# Minibinder variants against a Methylobacterium (2Fe-2S) ferredoxin

Target ferredoxin sequence: MSKAEVTKRGPVKGTAKGTAKAATAPFAEIVMVCAKCAKRQGIGAKAVRGGLRRALKADRRGRKVRVVETGCLGLCPKRSLTLATAGSLGAGRLLVLDPALEPAAMLDALLPGRNPGALP

Starting minibinder sequence: GIGEQLFNLPFKDLDPESELFNGAILLILLSINDKERERSINLMLFRKKDGSFFVLIQFLNPRGSRFEQAFFDTEQEARDFQEREFRRLAAQ

In silico complex, binder last:
């Protein structure tokens, strides 16, 4: 048997990388918290994330929502938090929020089109 | 089956407190907006803190959204994937 046929079936790393497929993610929304902005405010991204996660647990809109810490999202104001959802980024919107807002109010700004009363 | 469920779980599902986005930097955003069908597709390329890369693809409509994700060792691989998927999805 010719070795030429075996080399045709050789590693396709370049081809595999050029033909790579996305896999289904286990979430339906992400809320991104800029870690640098949160650190600058003296709060820390973990505290902001924790507050948002707790507010999401009390909110039916919170199913399959992941709150994540990220690096800079392209805007780093001195006295504010910078947050986004994937949808808001796609629409060209970053949310610049007062760090003193209650987490529930932050969620209302982040997820305004999701009405808890509309869920069964 | 069960094997398909395990195969379809991304590695971050094995760690619910995943640090996937910790320190990640958004490099490239590509958007496809179909106002007539009320659909949007957003492709986001991130660089992770460890120097690797990932692409998120959001499929968004009035009922909600879902995400797909793919991971790469190099920026060029991630950019090639993002551009290919952008062209494929824009042609639909």
């Amino acid at each position: 048997m010719s070795k030429a046929e075996v080399t045709k079936r050789g590693p396709v790393k370049g081809t595999a990388k050029g033909t790579a497929k996305a896999a289904t993610a286990p979430f339906a929304e992400i809320v991104m918290v800029c870690a640098k902005c949160a650190k600058r405010q003296g709060i820390g991204a973990k505290a902001v994330r924790g507050g948002l996660r707790r507010a999401l647990k009390a909110d039916r809109r919170g199913r399959k929502v992941r709150v994540v810490e990220t690096g800079c999202l392209g805007l780093c104001p001195k006295r504010s938090l910078t947050l986004a959802t994937a949808g808001s980024l796609g629409a060209g919107r970053l949310l610049v929020l007062d760090p003193a807002l209650e987490p529930a109010a932050m969620l209302d700004a982040l997820l305004p089109g999701r009405n808890p009363g509309a869920l069964p | 089956g069960i094997g398909e469920q395990l195969f379809n779980l991304p590695f971050k599902d094995l760690d619910p407190e995943s640090e996937l986005f910790n320190g990640a930097i958004l490099l490239i955003l590509l958007s496809i907006n179909d106002k007539e069908r009320e659909r949007s597709i957003n492709l986001m390329l991130f660089r992770k803190k460890d120097g690797s890369f990932f692409v998120l693809i959001q499929f968004l409509n009035p009922r909600g959204s879902r995400f797909e994700q793919a991971f790469f060792d190099t920026e060029q691989e991630a950019r090639d994937f993002q551009e290919r998927e952008f062209r494929r999805l824009a042609a639909q």

All structures and binding effects described here come from computation rather than experiment.

## The sheet face and nearby loops

Mutating binder Met44 to Ser gives a variant inferior by the score to the starting design. Met44, on strand 4, rests against the target's helical Ala86, whereas the serine variant cannot be placed reliably on the target. A short, polar side chain probably cannot supply the same nonpolar contact, and Met44 stays.

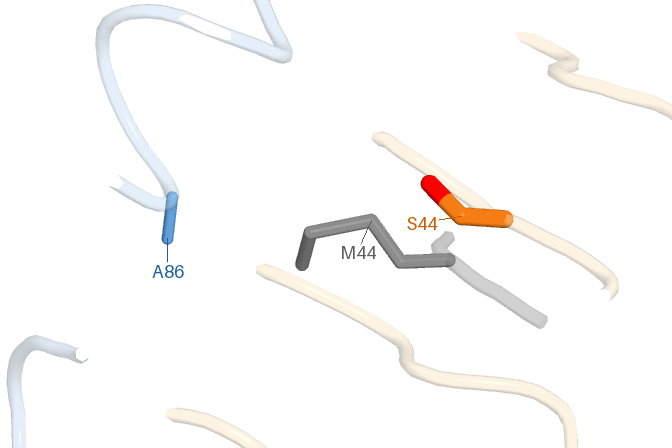
Binder Met44 to Ser beside target Ala86, with the old side chain in gray, the new one in orange and the target in blue. The close-ups each come from a single predicted structure, whose polar contacts are dashed; the text counts only contacts that most of the models share.

The Asp13 to Ala variant is superior by the score and becomes the running best. Neither side chain at this binder loop position keeps a steady contact with the target, so the contacts do not explain the gain.

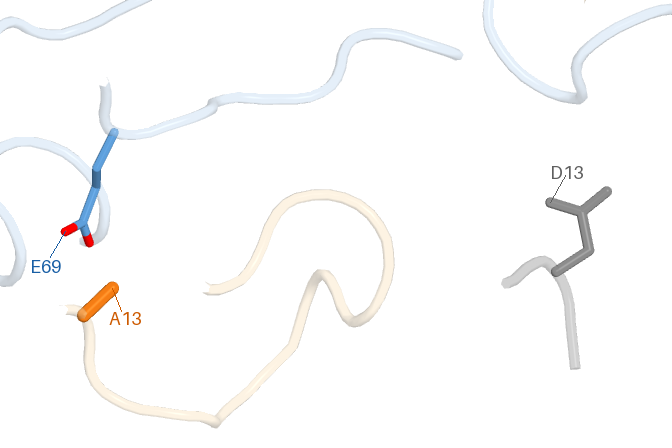
Binder Asp13 to Ala, with target Glu69.

Together, binder Asn33 to Gly and Phe72 to Ala are inferior by the score, and neither is kept. Asn33 on strand 3 grazes target Gly90, and Phe72 on strand 6 grazes target Ala20. Both contacts vanish as the binder shifts, although its Ala70 now meets target Lys21. Glycine may loosen the strand, but the two effects cannot be separated.

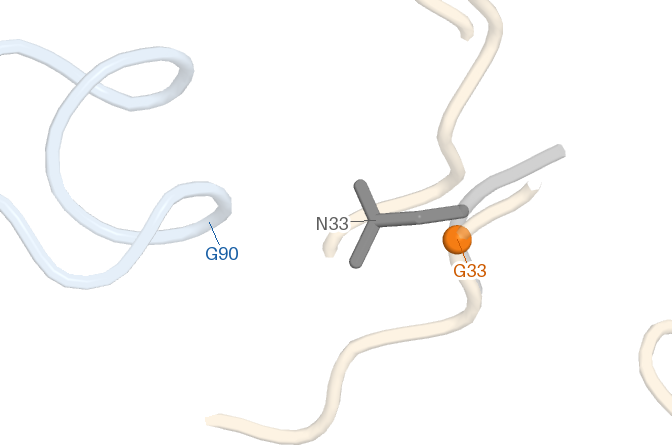
Binder Asn33 to Gly, with target Gly90.

With Leu14 to Asp, the binder is inferior by the score to the running best. Neither residue at this loop position holds a steady target contact. The binder moves and its Glu17 gains a salt bridge to target Arg66, which leaves the decline without a clear explanation.

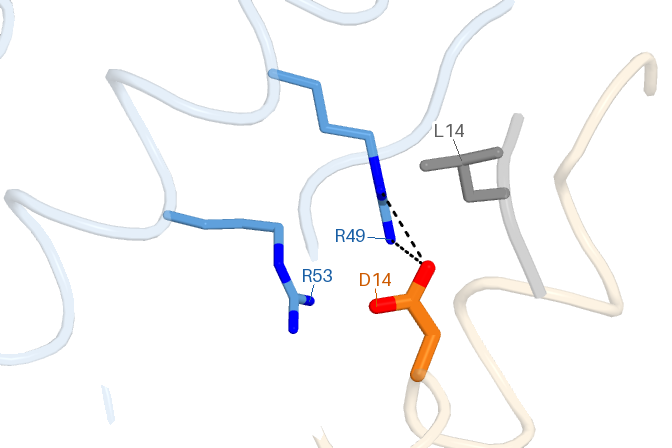
Binder Leu14 to Asp near target Arg49 and Arg53.

Phe7 to Thr, in a binder loop, is inferior by the score. The binder settles differently, though neither side chain engages the target consistently. The aromatic ring may help shape the binder itself, but the target contacts offer no evidence.

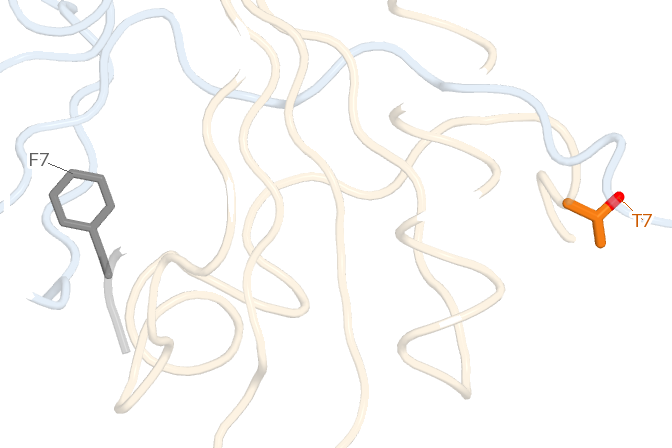
Binder Phe7 to Thr, with no target residue close enough to draw.

On binder strand 5, Leu60 to Lys proves inferior by the score. Both side chains only brush target Gly87. The binder repositions and gains a backbone hydrogen bond from its Ala24 to target Thr70, but this may not repay the cost of putting a charge at a hydrophobic position.

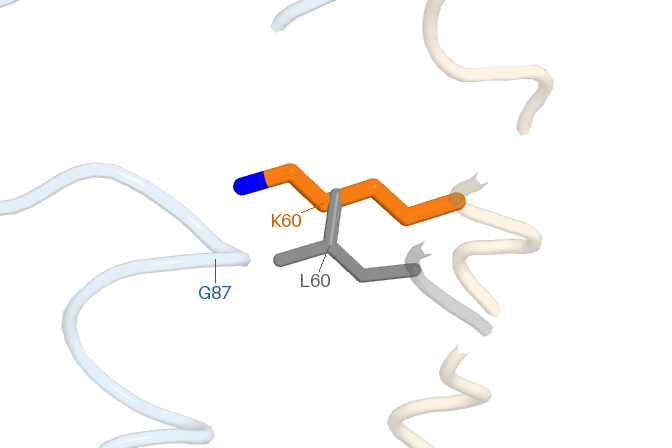
Binder Leu60 to Lys beside target Gly87.

## Contacts around target Ala86

Shortening binder Gln58 to Asn yields a variant that is inferior by the score. Gln58, on strand 5, lies against target Ala86 and hydrogen bonds to the backbone of target Gly87. Asparagine keeps the packing but loses the bond, probably because its amide has less reach. A new bond from binder Asn42 to the backbone of target Ala86 apparently does not compensate.

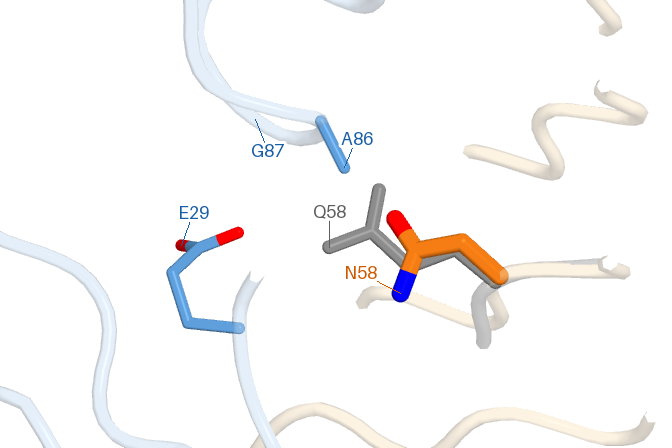
Binder Gln58 to Asn, with target Glu29, Ala86 and Gly87.

Binder Met44 to Asp is far inferior by the score. Where methionine covers target Ala86, aspartate leaves no dependable model of the complex. The drop is larger than with serine, suggesting that this nonpolar patch suits a small polar group poorly and a buried charge even less.

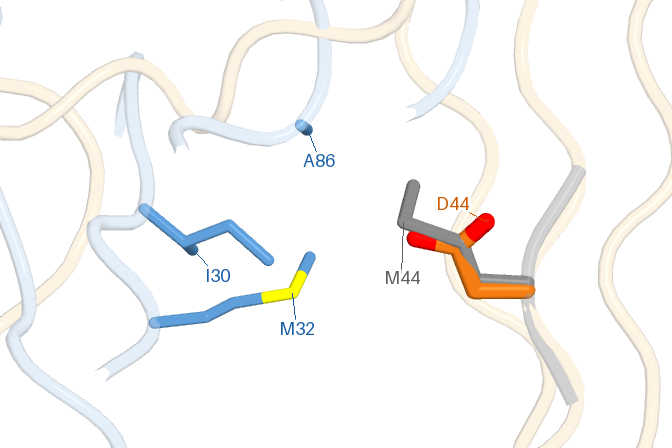
Binder Met44 to Asp, overlaid on the earlier pose, with target Ile30, Met32 and Ala86.

## Strand 6 along the target's alanine-rich loop

Changing binder Glu68 to Arg makes the design far inferior by the score. Glu68 sits against target Ala22 and Ala23, but with arginine the binder's placement becomes uncertain. No salt bridge to the target is at stake, so the trouble may be the longer, positively charged side chain beside a lysine-bearing target loop.

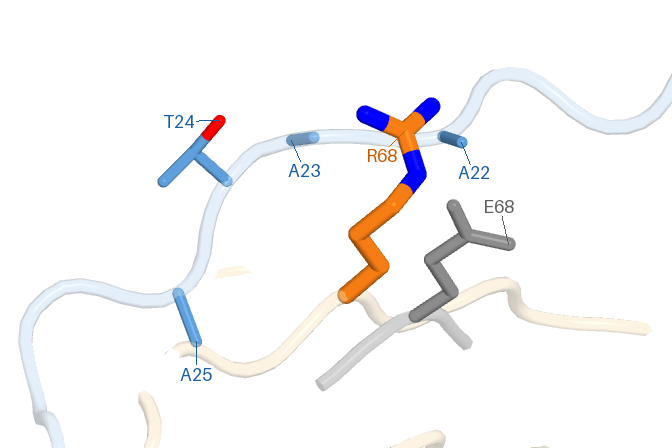
Binder Glu68 to Arg along target Ala22, Ala23, Thr24 and Ala25.

The binder pair Phe67 to Gln and Gln69 to Met is far inferior by the score. Phe67 contacts target Phe27, Ala28, Glu29, Ile30 and Ala86, and pairs its backbone with that of target Ala25. Gln69 pairs likewise with target Ala23 and leans on Ala25. The variant has no trustworthy bound arrangement. Losing the well-surrounded ring is a plausible cause, though neither mutation is tested alone. The running best still carries only Asp13 to Ala.

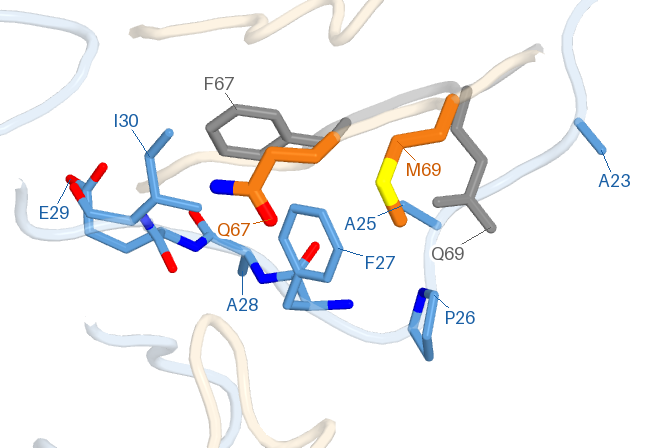
Binder Phe67 to Gln and Gln69 to Met, with target Ala23 and Ala25 through Ile30.

## The flanks of the interface

Combining binder Ser18 to Asp with Phe72 to Lys produces a variant far superior by the score, and both mutations enter the running best. Ser18, in a loop, only skims target Arg49 and Arg66, whereas Asp18 forms a salt bridge with Arg66. On strand 6, Lys72 trades a faint contact with target Ala20 for packing against target Thr19 and a hydrogen bond to its backbone.

The binder also shifts, so that its Gln5 bonds to the backbone of target Leu89 and its Leu9 meets target Thr70 and Gly71. Better charge pairing and broader contact probably both help, but neither mutation can be credited alone.

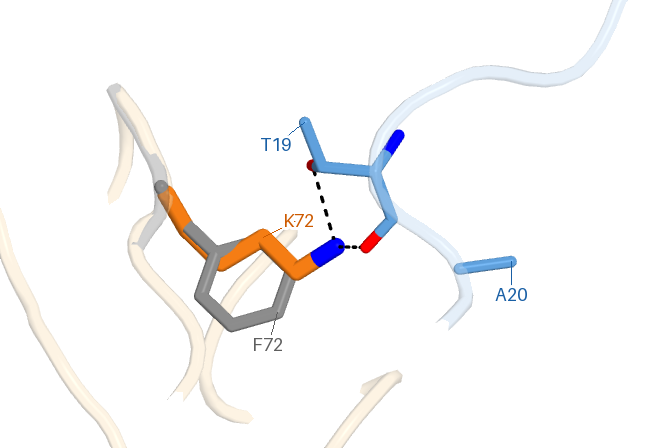
Binder Phe72 to Lys, with target Thr19 and Ala20.

Leu29 to Tyr, on binder strand 3, is far inferior by the score to this running best. Leucine fits against target Leu89 and Gly90. Tyrosine keeps those contacts, reaches target Met32 and hydrogen bonds to the backbone of target Ala86 and Gly90. The binder moves, bringing its Leu26 and Phe46 onto the target, but its Gln5 and Phe7 lose target Leu89 and its Leu9 loses target Thr70. The larger ring seems to pry the binder's N-terminal segment away, and Leu29 stays.

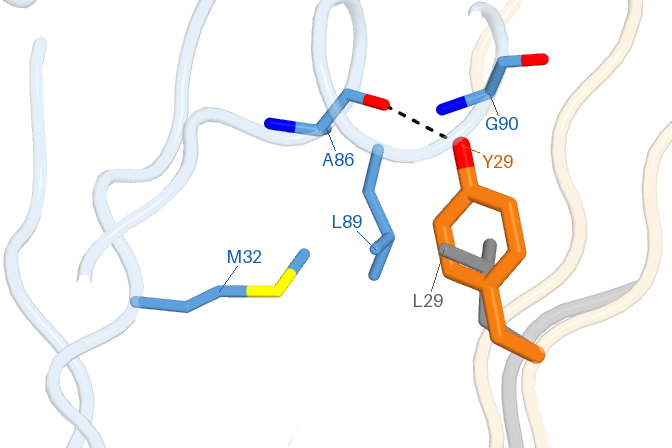
Binder Leu29 to Tyr among target Met32, Ala86, Leu89 and Gly90.

Made on the current running best, binder Leu14 to Asp is superior by the score and is carried forward. Here Leu14 lies against target Ala45, Arg49, Val67 and Glu69. Aspartate gives up that packing and sits near the like charge of Glu69, so its own contacts do not explain the gain. A more acidic loop may suit the nearby target arginines in this pose. Since the same mutation is inferior before Asp18 and Lys72 are present, its effect appears to depend on context.

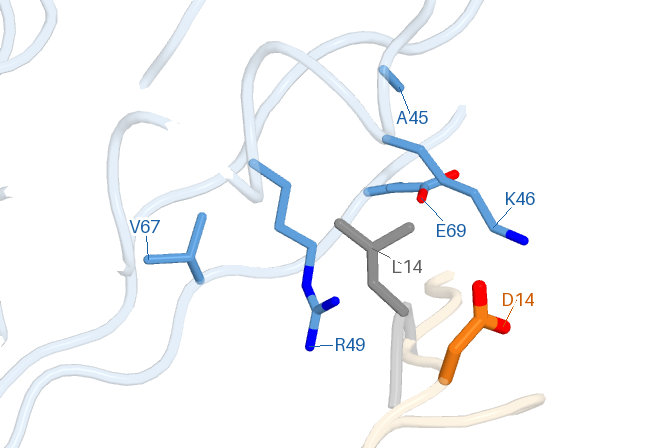
Binder Leu14 to Asp, with target Ala45, Lys46, Arg49, Val67 and Glu69.

## Side chains beside target Ala23

Binder Gln69 to Leu is about level by the score and is not kept. The backbone hydrogen bond with target Ala23 survives, while packing on target Ala25 is lost, as is binder Glu68's contact with Ala23. This suggests that the position works mainly through its backbone.

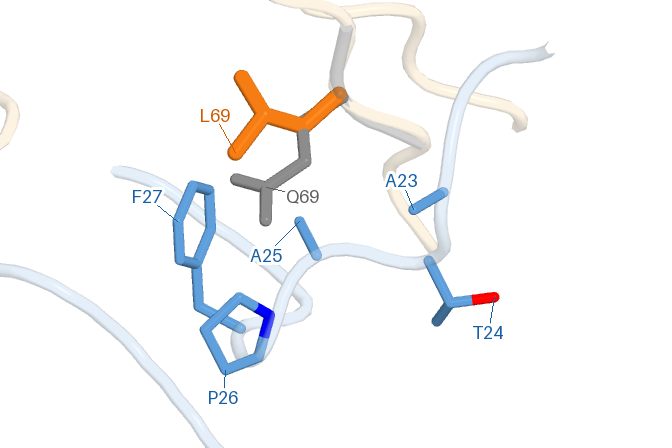
Binder Gln69 to Leu along target Ala23 through Phe27.

After Glu68 to Ile, the binder is essentially unchanged by the score, and the running best keeps glutamate. Isoleucine covers the same target residues, Ala22 and Ala23, although binder Gln58 stops touching target Ala86. The negative charge therefore seems dispensable, and the result with arginine more likely reflects its length or positive charge, albeit in a different background.

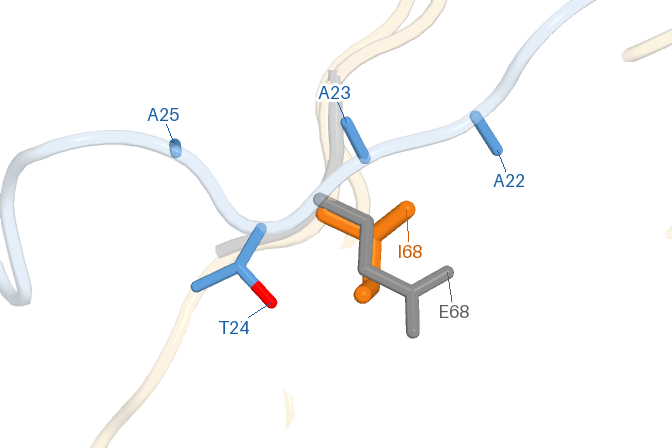
Binder Glu68 to Ile along target Ala22 through Ala25.

Enlarging binder Gln69 to Trp leaves the variant comparable by the score, so Gln69 remains. Tryptophan preserves the backbone bond with target Ala23 and spreads over target Ala23, Ala25, Pro26 and Phe27. Meanwhile, binder Leu20 loses target Phe27 and binder Gln58 loses target Ala86. The changes may cancel, or side-chain packing may matter little here.

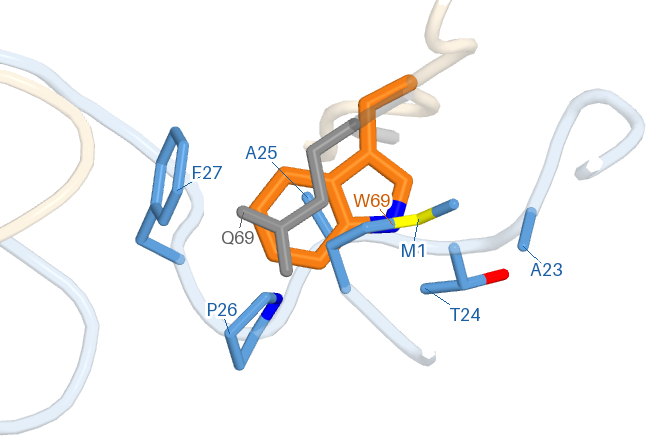
Binder Gln69 to Trp, with target Met1 and Ala23 through Phe27.

## The whole interface

The best design carries Asp13 to Ala, Leu14 to Asp, Ser18 to Asp and Phe72 to Lys. It is far superior by the score to the start, and its interface is predicted with confidence.

Its sequence is: GIGEQLFNLPFKADDPEDELFNGAILLILLSINDKERERSINLMLFRKKDGSFFVLIQFLNPRGSRFEQAFKDTEQEARDFQEREFRRLAAQ

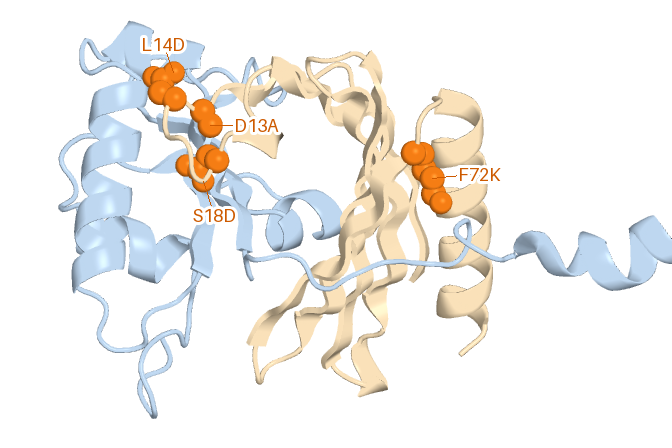
The final complex, with the target in pale blue, the binder in pale orange and side chains that differ from the start as orange spheres.

The predictions favor a nonpolar center: binder Met44 on target Ala86, binder Leu29 on target Leu89 and Gly90, and binder Phe21 and Phe67 on target Phe27 and Ile30. Beside these, binder Gln58 supplies an amide long enough to reach the target backbone at Gly87.

Backbone pairing holds both sides, joining binder Phe67 and Gln69 to target Ala25 and Ala23, and binder Pro10 and Lys12 to target Gly71 and Glu69. Binder position 69 accepts Gln, Leu or Trp, and position 68 accepts Glu or Ile.

At the rim, the favored design sets an acidic binder loop (Asp15, Glu17 and Asp18) against target Arg49, Arg53 and Arg66, while binder Lys72 now bonds to the backbone of target Gly18. Binder Ala13 is preferred for unclear reasons, and Asp14 helps only in the background containing Asp18 and Lys72.

Within the binder, the predictions disfavor small polar or acidic residues at 44, Asn at 58, Thr at 7, Lys at 60, Arg at 68, and the pairs Gly33 with Ala72 and Gln67 with Met69. They also disfavor a bulky Tyr at 29, whose extra local contacts come with losses elsewhere in the interface.